Mutating an antibody Fv against a bHLH96-like transcription factor

The target is the transcription factor bHLH96-like from the 50 kb inversion clade, possibly a single domain of it: MGEVQTSNIADVEVTMVESHANLKIRSKKRPKQLLKIVSSLHGMCLTILHLNVTTSDEFVFYSLSVKVEDNCKLGSVDEIAAAVYQMLERIHQESSILN

The starting antibody Fv, with each chain numbered sequentially, is: VH: QVQLKESGPGLVAPSQSLSITCTVSGFSLTLRNVNWVRQPPGKGLEWLGMIKPNGSTAYNSALKSRLSISKDNSKSQVFLKMNSLHTDDTARYYCARNYFNSLGYWGQGTTLTVSS VL: DIQMTQSPASLSASVGETVTITCRASGNIGIELAWYQQKQGKSPQLLVYYATQLEDGVPSRFSGSGSGTQYSLKINSLQPEDFGSYYCQHSYSTPWTFGGGTKLEIK

Predicted structure:
């Protein structure tokens, strides 16, 4: 049996054209996760222009278009992806504390 | 934007070795997996293996004794090496980057012909 | 190793028809299933990831379904640009494996 593809906190894919980024996130369902995502992206100076959310089994898939504001400290696709992944880690940790 | 481009020898004799290079741009090899896939003429797709950001590899079980995947992160290059070539190894060879545990970005592929 | 059994191997259909292509996995792969389209002389293109998620730019007449061991790709109202080859592929564990493919031809 080869290596099983399991259980990261989330998967994040980012593409960017000029000052606009598309974020795609696969995550498990967690309490208040959408609200926390919206709030956190705002705090990163990433303004949501479009949001699509779908669920399948235990997973939630987010597709977002955001504007990278002039004062945003995240200058690359890799930096945005890392920041979004760290955001999802914090949301996961918060849900685990309620145990 | 993510791009991958394969380059290889085109024509190789049986029993020799293959070396194909995948040059990537738009992402870092320290952050993303790269896969190799081949397709013999008129046939289906066959996964050959992958290399992970930390350099570890996984291979097609039937071919692993002949395959080696390596990379040079600073040159943004991934290398496929295959020894002891047979005519059955004639195929188009692709490199592709992971995307949600799928192959979301593909090179255009390079053709290898193994012929006497 | 997990094997993918894809059917049918070939399929003829007319523009405007609805077709379904299926894949069966030899073991449980959950949602770790992708679908690809390959047009003659081109690289494969991702259509569906995680069994049901449509990639950007893929028309909504395509849909993926299934979980566990049984999966389907449905194409509603076929268009001329939909003819070509289709492959499923699991990513549950290494080695990753593709289905044998389905050649979709215009009638």
């Amino acid at each position: 049996m080869g290596e099983v593809q399991t259980s990261n906190i989330a998967d994040v894919e980012v593409t960017m054209v000029e000052s606009h980024a598309n974020l795609k996130i696969r995550s498990k369902k967690r309490p208040k996760q959408l609200l926390k995502i919206v709030s956190s992206l705002h705090g990163m100076c990433l303004t949501i222009l479009h949001l699509n959310v779908t669920t399948s089994d235990e997973f939630v898939f987010y597709s977002l278009s955001v504007k990278v504001e002039d004062n945003c400290k995240l200058g690359s696709v890799d930096e945005i992806a890392a920041a979004v992944y760290q955001m999802l880690e914090r949301i996961h940790q918060e849900s685990s504390i309620l145990n | 934007q993510v791009q991958l481009k394969e380059s290889g020898p085109g024509l190789v004799a049986p029993s020799q070795s293959l070396s194909i290079t995948c040059t990537v741009s738009g992402f870092s090899l320290t952050l993303r997996n790269v896969n190799w896939v081949r397709q013999p003429p008129g046939k289906g797709l066959e996964w050959l293996g992958m290399i992970k950001p930390n350099g570890s590899t996984a291979y097609n079980s039937a071919l692993k004794s002949r395959l080696s995947i390596s990379k040079d992160n600073s040159k943004s290059q991934v290398f496929l090496k295959m020894n002891s070539l047979h005519t059955d190894d004639t195929a188009r060879y692709y490199c592709a980057r992971n995307y949600f545990n799928s192959l979301g970005y593909w090179g255009q592929g390079t053709t290898l012909t193994v012929s006497s | 190793d997990i094997q993918m059994t894809q059917s049918p191997a070939s399929l003829s259909a007319s523009v405007g028809e609805t077709v379904t292509i299926t894949c069966r996995a030899s073991g449980n792969i959950g949602i770790e299933l992708a679908w690809y389209q390959q047009k003659q002389g081109k690289s494969p293109q991702l259509l569906v990831y995680y069994a049901t998620q449509l990639e950007d730019g893929v028309p909504s007449r395509f849909s993926g379904s299934g979980s566990g061991t049984q999966y389907s790709l449905k194409i509603n109202s076929l268009q001329p640009e939909d003819f070509g080859s289709y492959y499923c592929q699991h990513s549950y564990s290494t080695p990753w494996t593709f289905g044998g493919g389905t050649k979709l031809e215009i009638k």

All structures and binding effects described here are computed, and none has been measured.

The first step makes the heavy F100M mutation in CDR-H3, and predicted affinity rises. Heavy Phe100 lies against target strand residues Asp11, Glu13, Lys24 and Arg26. Methionine gives up Arg26 and keeps the rest, so the benefit may come from a slim, flexible chain fitting this surface better than a rigid ring. The mutant becomes the running best.

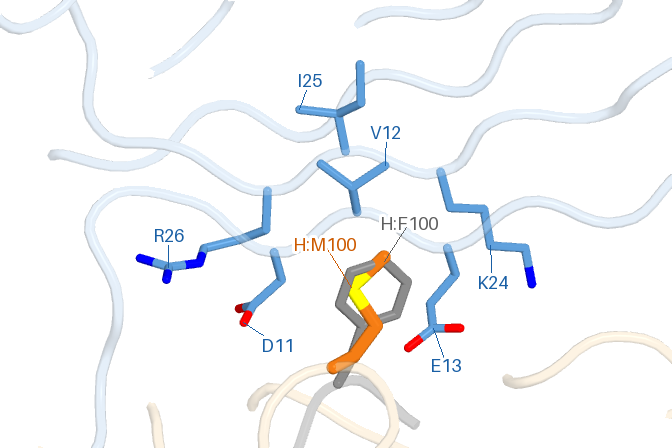
Heavy F100M beside target Asp11, Glu13, Lys24 and Arg26, with the old side chain gray, the new one orange and target residues blue. The close-ups each come from a single predicted structure, whose polar contacts are dashed; some don't hold up in repeat predictions, and the text doesn't count them.

Next comes light Y50K in CDR-L2, which makes the antibody far less likely to bind, by the model. The tyrosine hydrogen-bonds to target Asp11 and Arg26 and rests against Phe61. With lysine, no reliable complex emerges. Losing the ring and bringing a positive charge near target Arg26 could both contribute, and the tyrosine stays.

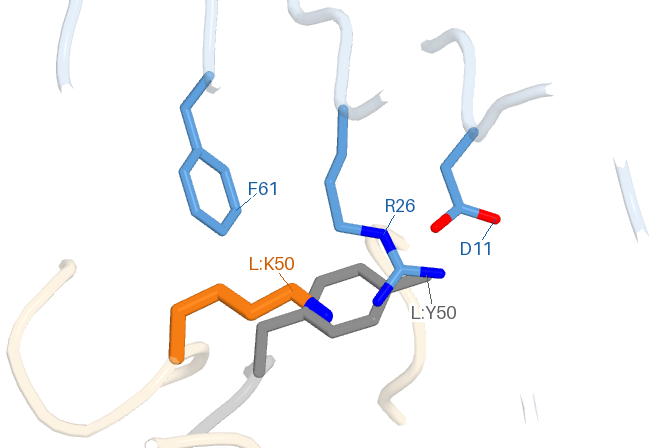
Light Y50K with target Asp11, Arg26 and Phe61.

With heavy R32D in CDR-H1, predicted affinity falls steeply. Heavy Arg32 forms a salt bridge with target Glu13 and a hydrogen bond to the backbone of target Val12. The mutant cannot be placed with confidence, plausibly because aspartate turns attraction to that glutamate into repulsion. The running best is unchanged.

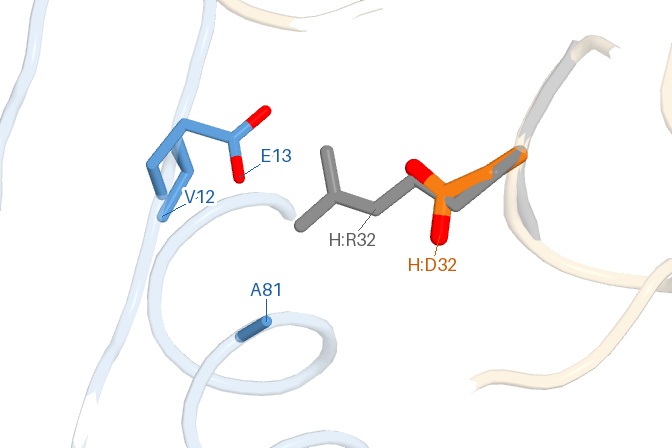
Heavy R32D laid onto the earlier design's pose, near target Val12, Glu13 and Ala81.

Heavy R32S puts a neutral residue at the same position and is predicted to bind far more weakly, again without a dependable structure. Repulsion alone therefore cannot explain both results. Serine is short and uncharged, which suggests that the arginine's bonds to target Val12 and Glu13 matter in themselves. The arginine is kept.

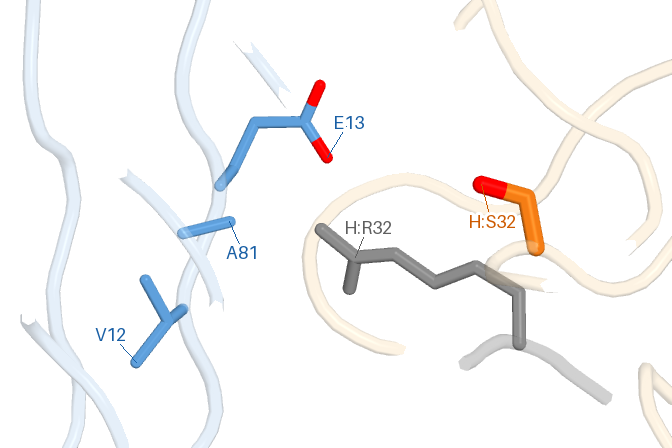
Heavy R32S with target Val12, Glu13 and Ala81.

At the base of CDR-H3, heavy R97V is predicted to diminish binding greatly. Heavy Arg97 also pairs with target Glu13, a salt bridge that the small, nonpolar valine cannot make. How the mutant would sit on the target is uncertain, but that glutamate seems to need both of its arginine partners. The mutation is dropped.

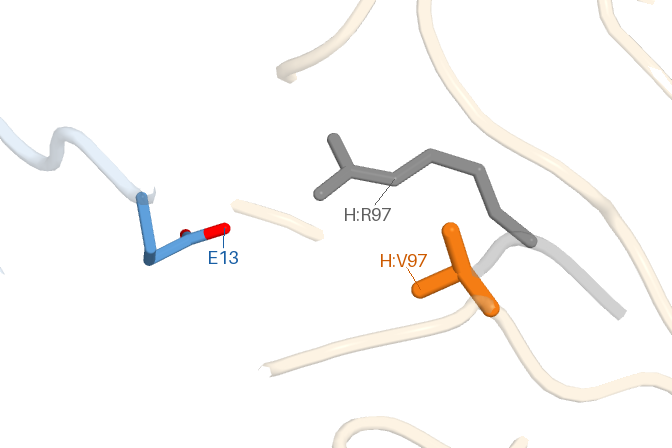
Heavy R97V and target Glu13.

The following step, heavy P53R in CDR-H2, is predicted to boost binding. The proline has no lasting contact with the target, whereas the longer arginine just grazes Tyr85 on a target helix. Meanwhile, light Ile31 loses touch with target Phe59. Arginine can lie favorably against an aromatic ring, though so faint a contact is only a partial explanation. The mutation joins heavy F100M in the running best.

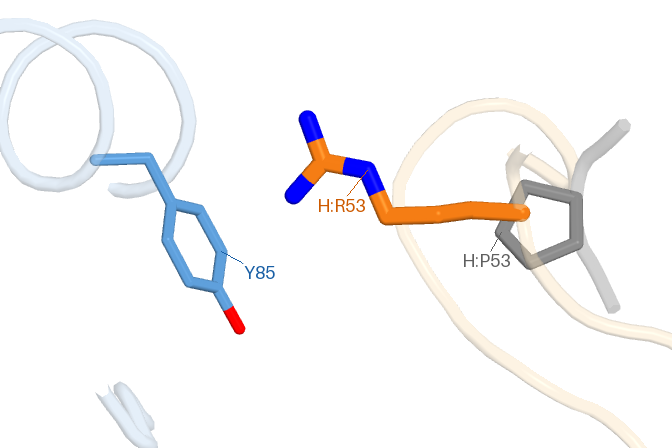
Heavy P53R and target Tyr85.

Back in CDR-H3, heavy M100L sends predicted affinity sharply down. Leucine retains methionine's contacts with target Asp11, Glu13 and Lys24 and adds Val12 and Phe61. Light Gln53 also meets target Phe61, but light Ile31 leaves it, and light Tyr50 loses its hydrogen bond to target Arg26. Touching more of the target need not mean fitting better: branched leucine, like rigid phenylalanine, may adapt less easily here. Methionine remains.

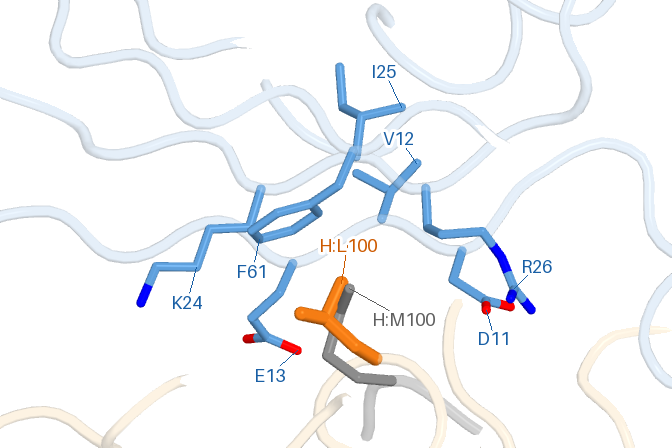
Heavy M100L among target Asp11, Val12, Glu13, Lys24 and Phe61.

Heavy S28K, in CDR-H1, is much less likely to bind, by the model. The backbone of heavy Ser28 hydrogen-bonds to Asp78 on a target helix. Lysine might seem a natural partner for that acid, yet it only brushes it, forming no salt bridge and losing the hydrogen bond. The running best keeps its serine.

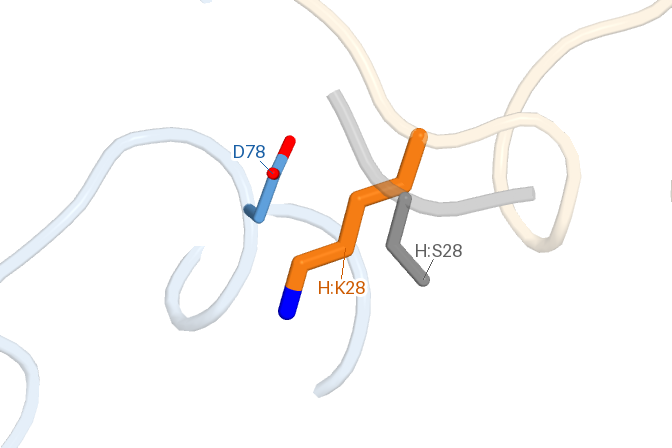
Heavy S28K and target Asp78.

When CDR-H3 receives heavy N101E, predicted affinity falls a long way. Heavy Asn101 nestles against target Gln5 and hydrogen-bonds to it, while the glutamate version yields no trustworthy arrangement. A longer, negative side chain may be hard to accommodate with target Asp11 nearby. This mutation is set aside.

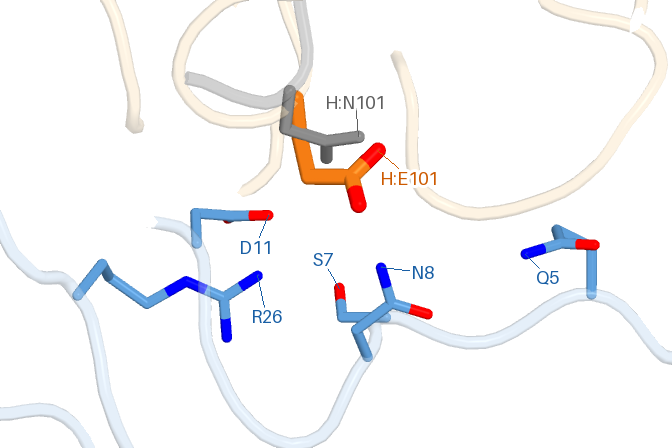
Heavy N101E with target Gln5, Ser7, Asn8, Asp11 and Arg26.

Light D56K reverses a charge in CDR-L2, and the design is predicted to bind much more weakly. The aspartate's salt bridge to target Lys24 disappears, the new lysine finds no stable partner, and the antibody shifts on the target. Heavy Asn101 gains contact with target Arg26, but the bonds from heavy Arg32, Lys52 and Tyr99 to target Val12, Glu3 and Lys24, respectively, are lost. The original charge pair may help position both chains, and it stays.

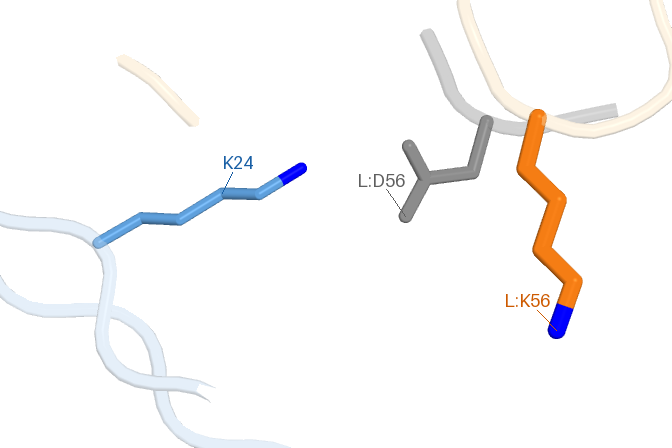
Light D56K and target Lys24.

In CDR-L3, light S91D is predicted to diminish binding. The serine only skims target Gln5, and aspartate makes no persistent contact. Heavy Met100 picks up target Val12 and Ile25, but the hold on the target's N-terminus frays: heavy Lys52 parts from target Glu3, light Ile2 from target Met1, and light Tyr92 from target Val4. An unpaired charge may unsettle this region, and it is not carried forward.

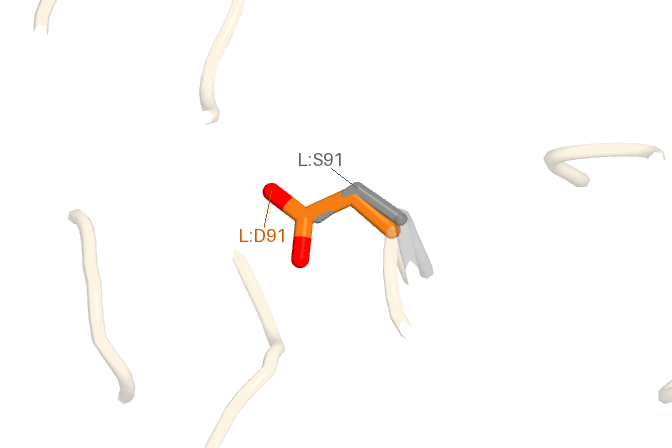
Light S91D, with no target residue close enough to be drawn.

Heavy N101S, in CDR-H3, is predicted to bind more tightly. Serine preserves the asparagine's hydrogen bonding and packing with target Gln5, adds hydrogen bonds to target Asp11 and Arg26, and reaches that aspartate through its own backbone too. Light Ile31 regains target Phe59, although light Tyr50 no longer hydrogen-bonds to target Arg26. Together with the glutamate result, this suggests that a small, neutral hydroxyl suits the polar cluster. The mutation enters the running best.

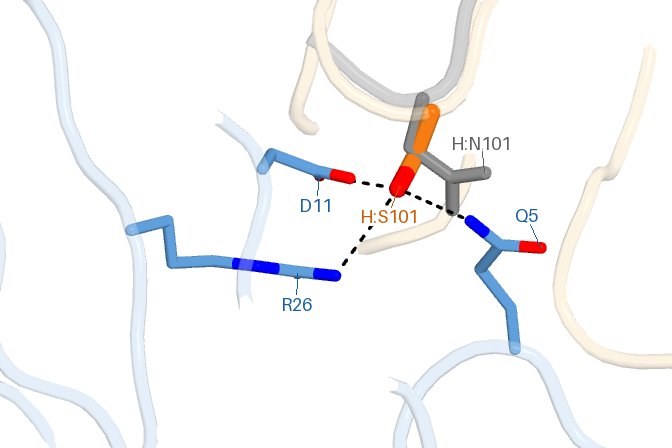
Heavy N101S with target Gln5, Asp11 and Arg26.

Heavy S28D revisits CDR-H1, and predicted affinity falls heavily. In the current running best, the serine makes only glancing contact with target Asp78. Aspartate forms a backbone hydrogen bond to it but brings like charges together, and heavy Arg53 comes away from target Tyr85. Since lysine also fared badly, this position seems to prefer a small, uncharged residue. Serine is retained.

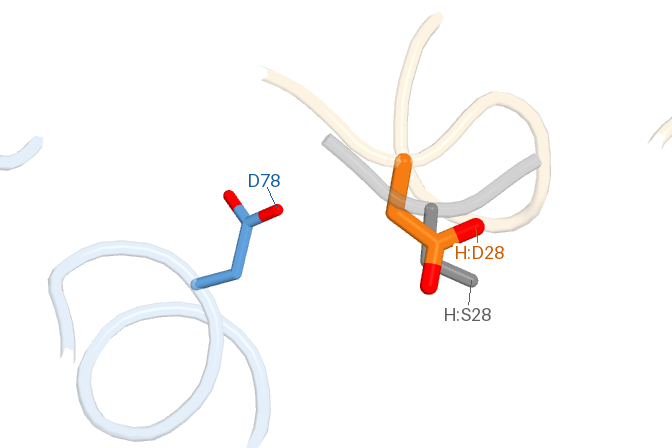
Heavy S28D and target Asp78.

Heavy Y99I, in CDR-H3, leaves the antibody far less likely to bind, by the model. Isoleucine still leans on target Glu13 but cannot reproduce the tyrosine's hydrogen bond to target Lys24. Heavy Met100 gains target Ile25, while heavy Ser101 loses its backbone bond to target Asp11 and its bond to Arg26, and light Ile31 slips off target Phe59. The tyrosine, which stays, may support the loop's shape as well as contacting the target.

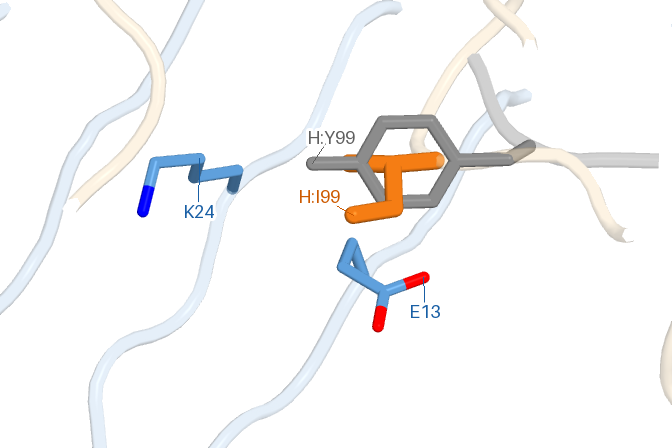
Heavy Y99I with target Glu13 and Lys24.

With light E32N in CDR-L1, predicted affinity falls. The glutamate sits against target Thr6 and forms a salt bridge with target Arg26, whereas asparagine offers only a hydrogen bond to that arginine. Heavy Met100 and light Gln53 gain contact with target Phe61, but light Ile31 loses both it and Phe59. Glutamate's charge and reach probably both help, so the running best stands.

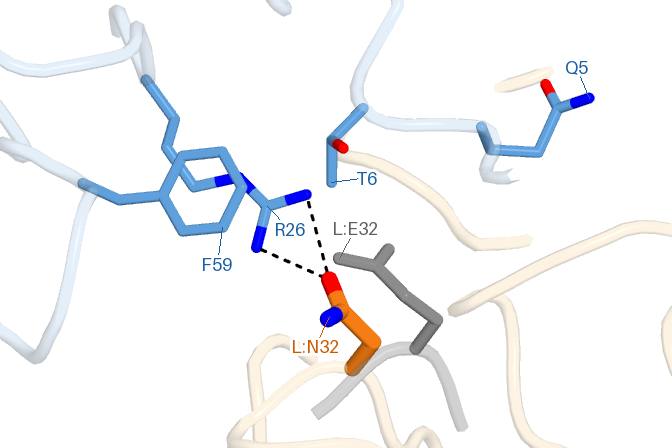
Light E32N with target Gln5, Thr6, Arg26 and Phe59.

The best design overall carries heavy F100M + P53R + N101S and is predicted to bind far more tightly than the start, with a confidently modelled interface: VH: QVQLKESGPGLVAPSQSLSITCTVSGFSLTLRNVNWVRQPPGKGLEWLGMIKRNGSTAYNSALKSRLSISKDNSKSQVFLKMNSLHTDDTARYYCARNYMSSLGYWGQGTTLTVSS VL: DIQMTQSPASLSASVGETVTITCRASGNIGIELAWYQQKQGKSPQLLVYYATQLEDGVPSRFSGSGSGTQYSLKINSLQPEDFGSYYCQHSYSTPWTFGGGTKLEIK

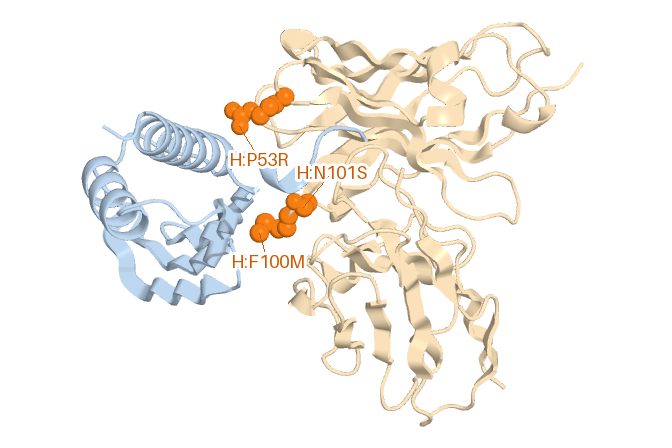
The whole complex, with the target pale blue, the antibody pale orange and the side chains of heavy F100M + P53R + N101S as orange spheres.

For this target, the predictions favor a binder that matches the charges along its strands. Heavy Arg32 and Arg97 supply positive partners for target Glu13, while light Asp56 and Glu32 supply negative ones for target Lys24 and Arg26. Tyrosines at heavy 99 and light 50 combine packing with hydrogen bonds to target Lys24 and Asp11. Of the residues tried, flexible methionine does best at heavy 100 and small, polar serine at heavy 101.

Around that center, the predictions favor arginine over proline at heavy 53, against target Tyr85. Other modelled contacts were never tested by mutation: heavy Leu31 meets target Asp78 and Ala82, light Ile31 covers target Phe59 and Phe61, and heavy Lys52 pairs with target Glu3. Light Tyr92 through Thr94 hold the target's N-terminus, largely by backbone hydrogen bonds.

The changes to avoid, by the model, are removing or reversing the charges that face the strands, swapping those tyrosines for nonaromatic residues, putting leucine at heavy 100, adding either charge at heavy 28, and placing an acid at heavy 101 or light 91.